Biochemist: The target is a DUF6285 domain-containing protein from Leptospira, possibly just one domain of it: MQDKPTSTDLIESIQDFLMKEVLPQFKDKDLLSYKTLVSWNMLGVVSREIRSGEELLDRELDRLAKLLNKDFSLPSTLDEKKN

The starting design is a 68-residue minibinder: MSEYDRVFEELARRIREASRGYSPSMVRVFIDAAREMFEQAVERHGGDLEAAKRKVLRAHEEILRELQ

This is the structural model for those sequences.
Amino acid sequence: MQDKPTSTDLIESIQDFLMKEVLPQFKDKDLLSYKTLVSWNMLGVVSREIRSGEELLDRELDRLAKLLNKDFSLPSTLDEKKN
Amino acid sequence: MSEYDRVFEELARRIREASRGYSPSMVRVFIDAAREMFEQAVERHGGDLEAAKRKVLRAHEEILRELQ
């Protein structure tokens, strides 16, 4: 039994962070609030698609990383996912 | 169809138009995020649906500008 977080576990942890800790900090900042919500939903898509194929996952993560690297850093590498 | 639904559907239409060239999955992400932000913005603007729509559209246009 593997004790390491699965890729889905890592993604859900990031989603929790975005929703519970990051989003409330942006109540007065419409752009950053929207970017946070987009990122949160993108991670949901990625989590569902892990079972569908690695190539789709790579494309969605690249788009997410570009969006987030303009404003703040987030983990986006495949090394953090079980595959 | 309620006034809330009518205004949100116009917002969604505008987002789909602005997001041409993105995959269906990304458009769905944008629409879902917009729904969530619209709901919150309506509360912050005292139920002013048009103000909430404008707020979400402005944020979406900025994200698209940054992704290009």

How does it sit?

Structural biologist: Its second and third helices lie against a mostly helical surface. From helix 2, M26, V29, F30, A33, E36 and M37 cover a patch including the target's Y34, L37, V38, N41 and M42. From helix 3, A59, H60 and I63 gather around the target's Y34 and E62 rests on its L31, while K55 and E66 form salt bridges to its D30 and K35, respectively. Every structure and outcome here is computed, with no laboratory measurement behind it.

Biochemist: What happens to binding if we go with E36Q/M37L?

Structural biologist: Predicted binding improves greatly. Q36 keeps the glutamate's contact with the target's L37 and adds a hydrogen bond to N41, which suits an amide that can both donate and accept. The binder's new L37 lies against the target's Y34 and L37, whereas methionine touched Y34 and the charged D30. The binder's K55 loses its salt bridge, but better-matched polar and nonpolar contacts may outweigh that. Neither mutation can take sole credit. This variant becomes the template, the design we build on and compare against.

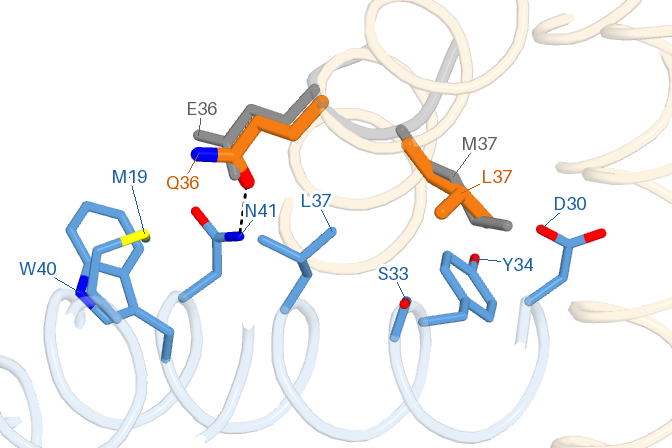
E36Q and M37L near the target's D30, Y34, L37 and N41, with old side chains gray, new ones orange and target residues blue. In every panel, a dashed line is a polar contact in that particular model; a bond that most other predictions lack is treated as absent in the text.

Biochemist: Is V29T/A33V tolerated without loss of affinity?

Structural biologist: No, predicted affinity falls sharply, and the binder cannot be placed reliably. In the template, V29 meets the target's V38, N41 and M42, and A33 nestles among its Y34, L37 and V38. Threonine adds polarity to a largely greasy patch, and valine may crowd the alanine's space. Either could be responsible.

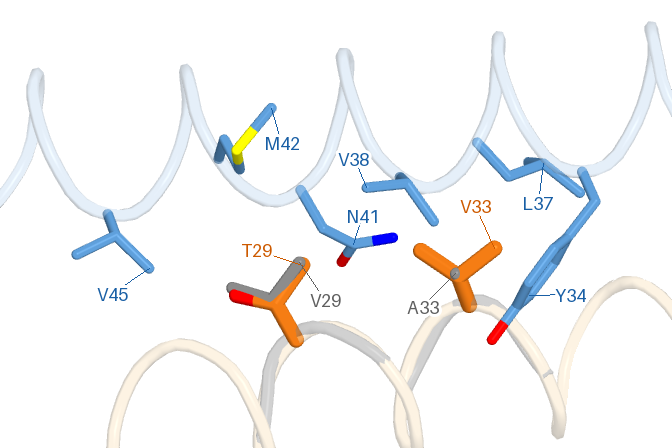
V29T and A33V laid onto the template's pose, near the target's Y34, L37, V38, N41 and M42.

Biochemist: In the model, does E39G tighten or loosen the complex?

Structural biologist: It loosens it. Neither residue makes a lasting contact with the target, so the contacts offer no explanation. Glycine tends to destabilize helices and might unsettle helix 2.

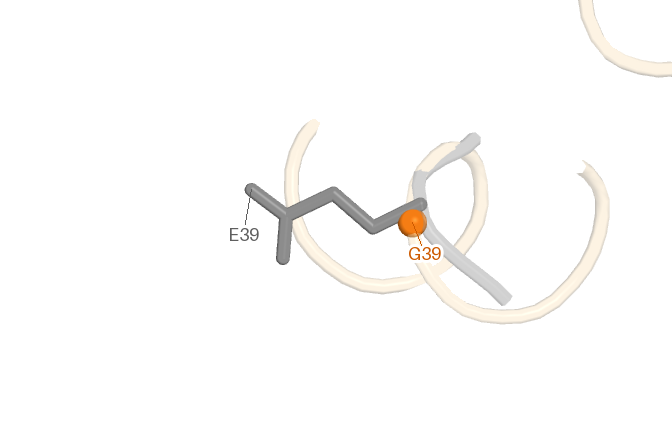
E39G, with no target residue close enough to be drawn.

Biochemist: What does F30S do to binding?

Structural biologist: Predicted binding gets much weaker, with no dependable pose. F30 rests against the target's V38, and its backbone hydrogen-bonds to Y34. Serine keeps that backbone, so the likelier problem is losing the ring that fills the space.

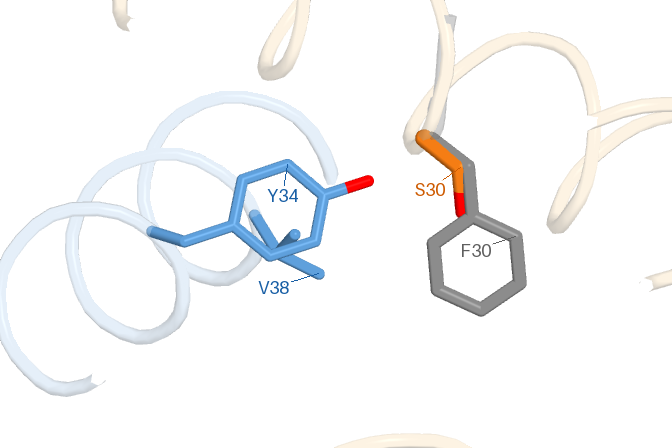
F30S beside the target's Y34 and V38.

Biochemist: Can the binder take Q36T/K55N without losing affinity?

Structural biologist: No, the model expects a loss. T36 still touches the target's L37, but the hydrogen bond to N41 goes, probably because threonine is too short. N55 hydrogen-bonds to the target's D30, where lysine simply leaned against it. That new bond does not rescue the pair, though I cannot divide the cost between them.

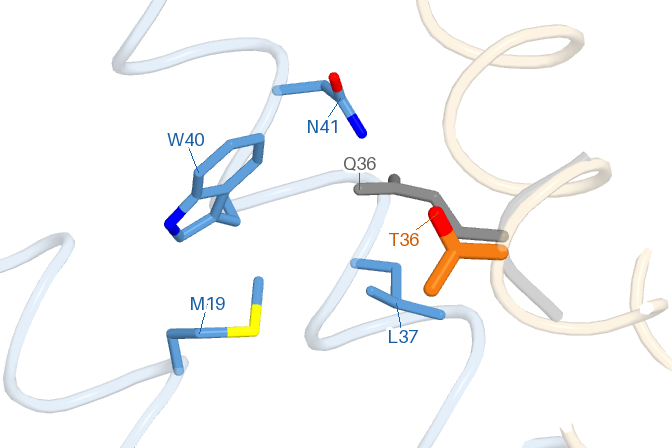
Q36T near the target's M19, L37, W40 and N41.

Biochemist: Does A59G/E66I make the modelled complex tighter or looser?

Structural biologist: Far looser, and the binder's position becomes uncertain. Glycine removes the methyl group that sat against the target's D30 and Y34 and may weaken helix 3. Isoleucine cannot replace the salt bridge from E66 to the target's K35. Both are plausible causes.

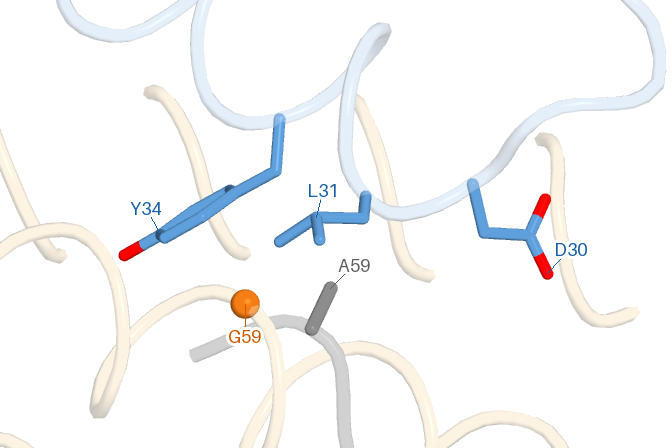
A59G beside the target's D30, L31 and Y34.

Biochemist: And if we go with V29W?

Structural biologist: Predicted binding drops steeply, and no convincing pose emerges. The space against the target's V38, N41 and M42 accommodates valine, and a bulky indole probably cannot fit without pushing the helices apart.

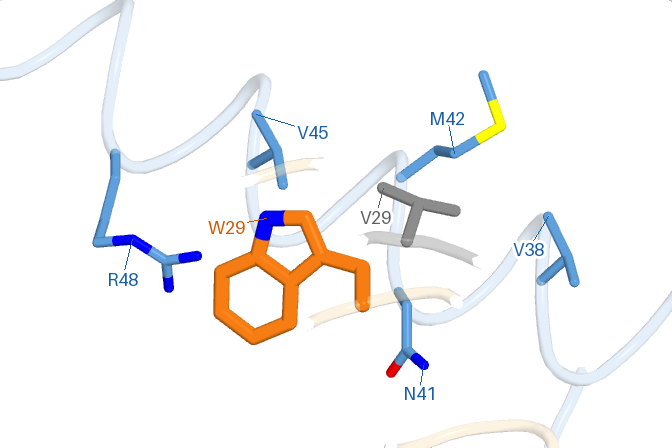
V29W among the target's V38, N41, M42, V45 and R48.

Biochemist: Is affinity preserved with F30L/H60R?

Structural biologist: No, the predicted loss is large, and the arrangement is unresolved. In the template, F30 and H60 both engage the target's Y34, the histidine through packing and a hydrogen bond. Leucine is hydrophobic but lacks phenylalanine's flat face, while arginine is longer than histidine and charged. Either might spoil the fit around that tyrosine.

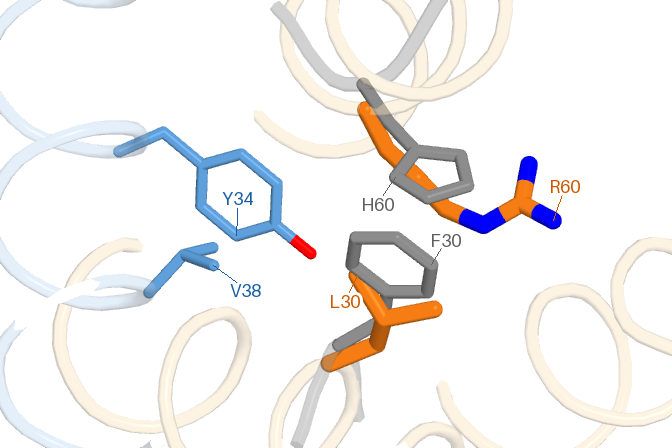
F30L and H60R beside the target's Y34 and V38.

Biochemist: Does I15A tighten or loosen things in the model?

Structural biologist: Neither, the complex is about the same. I15, on helix 1, only grazes the target's Y34, and alanine makes no regular contact. That glancing touch seems to contribute little. The template keeps I15.

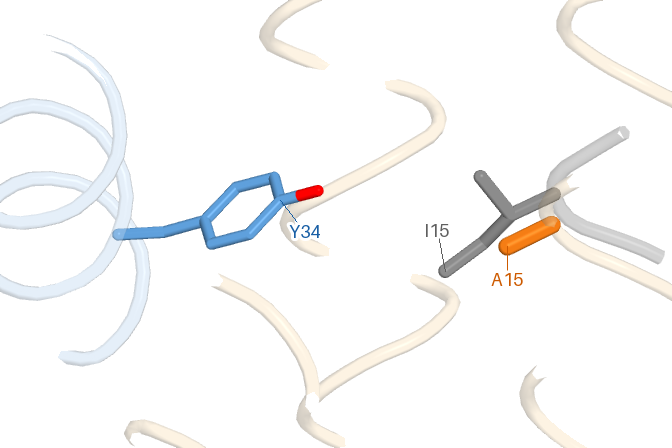
I15A near the target's Y34.

Biochemist: How does binding respond to F30W/E66Y?

Structural biologist: It is predicted to be much weaker, with no trustworthy placement. Tryptophan may be too large for the spot F30 fills by the target's Y34 and V38, and tyrosine gives up the negative charge facing its K35. The pairing prevents me from blaming either alone.

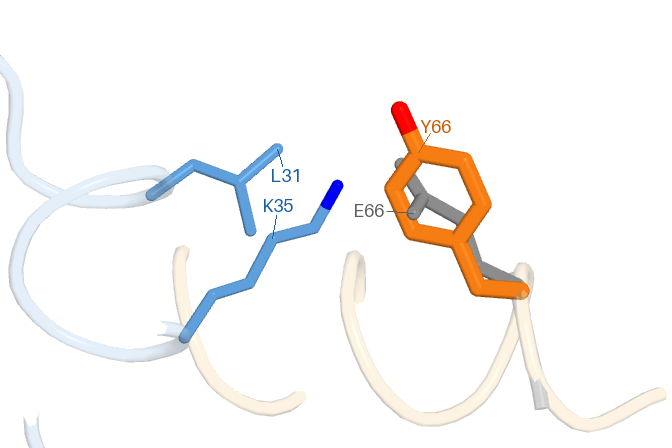
E66Y laid onto the template's pose, near the target's L31 and K35.

Biochemist: Is Q40M tolerated?

Structural biologist: Yes, and predicted affinity even improves. Glutamine only brushed the target's L23, whereas methionine settles against it. A flexible nonpolar chain is a natural partner for leucine and probably extends the hydrophobic interface. This single mutation joins the template.

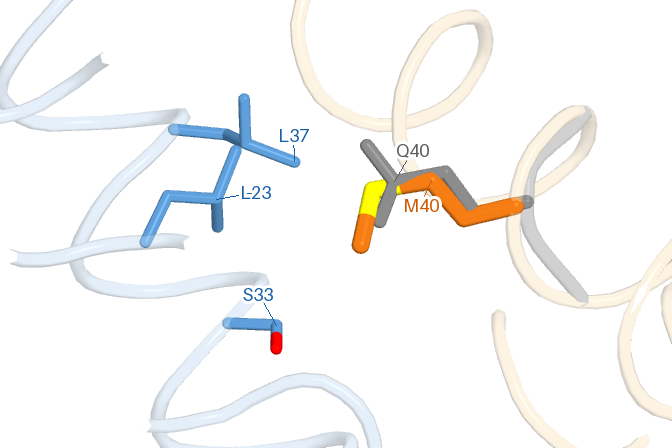
Q40M near the target's L23, S33 and L37.

Biochemist: Is the modelled complex tighter or looser with I15F/L37Y?

Structural biologist: Much looser. Yet F15 now presses against the target's Y34, and Y37 keeps the leucine's contacts, reaches the target's S33 and D30, and hydrogen-bonds to D30, including its backbone. The contacts do not explain the loss. Accommodating the larger rings might strain the binder or shift its seating, so extra contacts need not mean a better design.

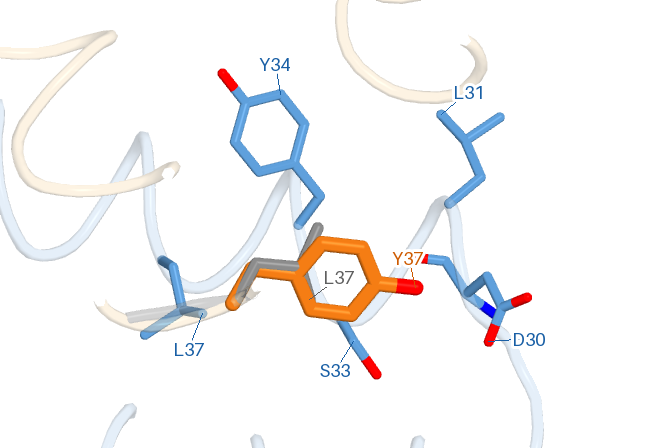
L37Y with the earlier binder laid onto the new pose, near the target's D30, S33, Y34 and L37.

Biochemist: What happens with V29E/A33Y?

Structural biologist: Predicted binding weakens greatly, and the model finds no reliable docking. Glutamate would put a charge by the target's V38 and M42, and tyrosine would need far more room than alanine among its Y34, L37 and V38. That fits a preference for compact nonpolar residues, although the effects are not separated.

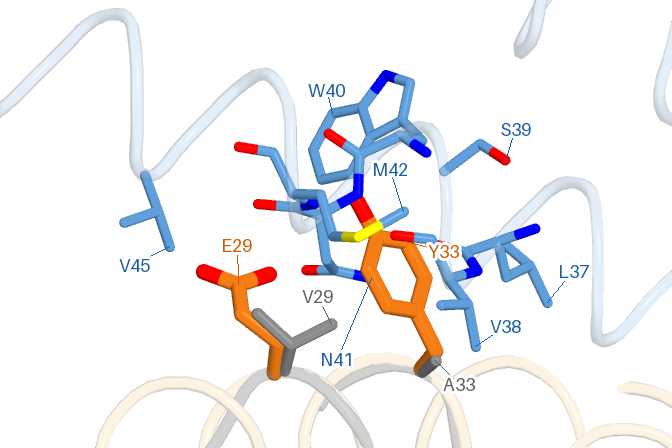
V29E and A33Y laid onto the template's pose, near the target's L37, V38, N41 and M42.

Biochemist: Does affinity hold up under A33G/L37K?

Structural biologist: No, it is predicted to fall. G33 only skims the target's Y34, L37 and N41. K37 keeps contact with Y34 and gains a salt bridge to D30 and a hydrogen bond to S33, but leaves the target's L37. Elsewhere, the binder's A34 meets Y34 and its I63 loses contact with V38. The polar gains apparently fail to repay the lost nonpolar packing or the helix cost of glycine.

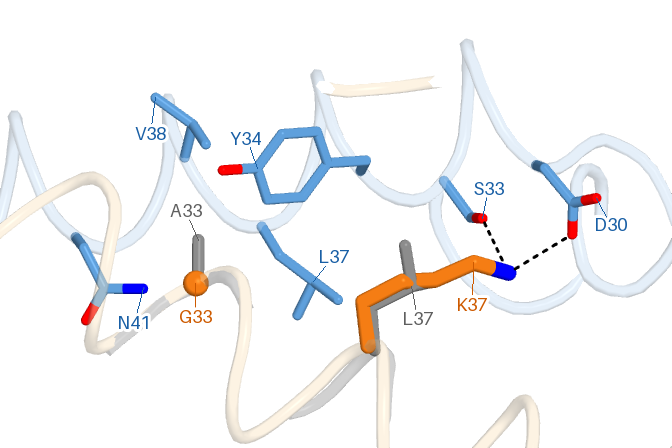
A33G and L37K near the target's D30, S33, Y34, L37 and V38.

Biochemist: In the model, does A51L/I63L tighten or loosen the complex?

Structural biologist: It tightens it. Position 51 has no persistent target contact before or after. L63 stays on the target's Y34 and K35 but lacks isoleucine's contact with V38, so the contacts give no clear reason. Leucine favors helices more than isoleucine does, and L51 might help the binder's own packing, but either could be the cause. Both enter the template.

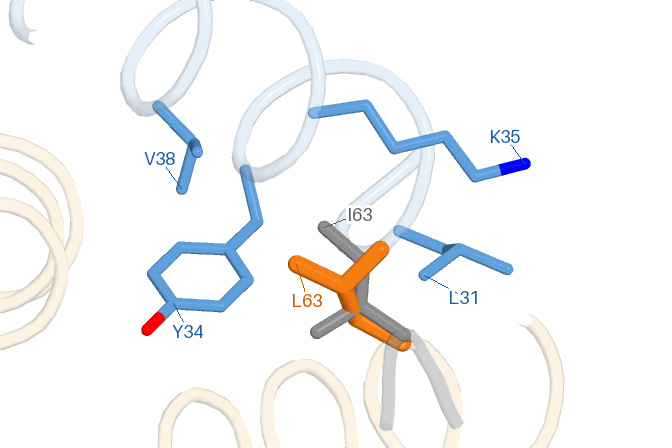
I63L near the target's L31, Y34, K35 and V38.

Biochemist: What happens to binding with A41L/E62K?

Structural biologist: Nothing really; the prediction is roughly unchanged. L41 reaches the target's D30, which alanine did not, though a leucine has little to offer a carboxylate. K62 rests on the target's L31 as glutamate did, suggesting that the contact uses the side chain's hydrocarbon stem. The template stays as it is.

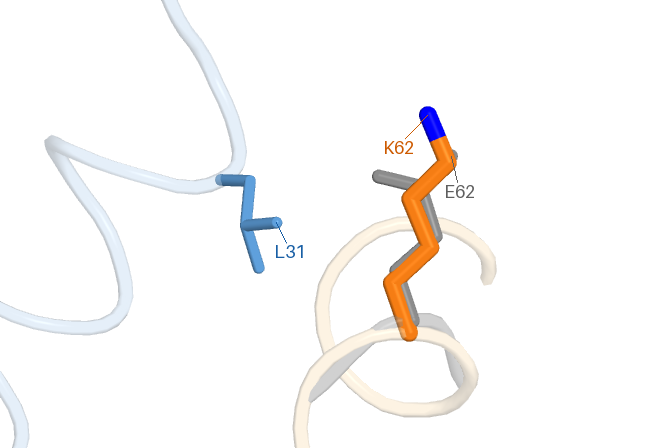
E62K beside the target's L31.

Biochemist: Which design comes out best overall?

Structural biologist: The one carrying E36Q/M37L/Q40M/A51L/I63L: MSEYDRVFEELARRIREASRGYSPSMVRVFIDAARQLFEMAVERHGGDLELAKRKVLRAHEELLRELQ

It is predicted to bind far better than the starting design, with a confidently modelled interface that also includes a salt bridge from the binder's R44 to the target's D30.

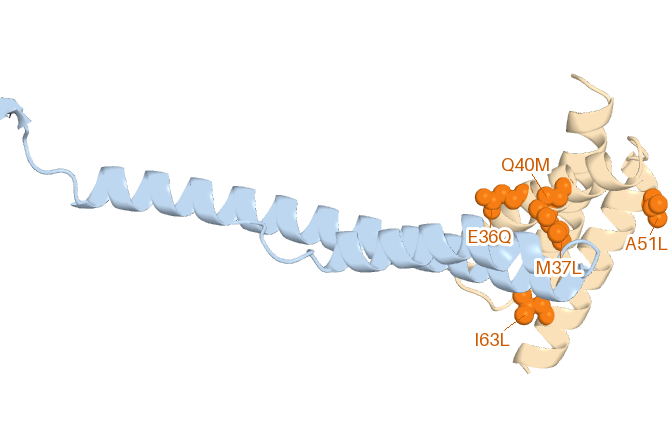
The whole final complex, with the target pale blue, the binder pale orange and side chains that differ from the start as orange spheres.

Biochemist: So what does this target want from a binder?

Structural biologist: The predictions favor a close, mostly nonpolar fit around the target's Y34, L37, V38 and M42. On the binder, that means compact V29 and A33, the phenyl ring of F30, and M26 alongside, with A59, H60 and L63 flanking the tyrosine. They also favor leucine at 37, methionine at 40 to reach the target's L23, and glutamine at 36 to hydrogen-bond with its N41. At the rim, the best model pairs R44 with the target's D30 and E66 with its K35. The evidence is most direct for positions 29, 30 and 40, where single mutations isolate the effect.

The predictions argue against a bulky residue at 29, a small polar one at 30, and glycine at 39, even though it lies away from the target. Less certainly, since those mutations came in pairs, they discourage resizing A33 or A59, replacing H60 or E66, and giving up leucine at 37 for polar contacts with the target's D30.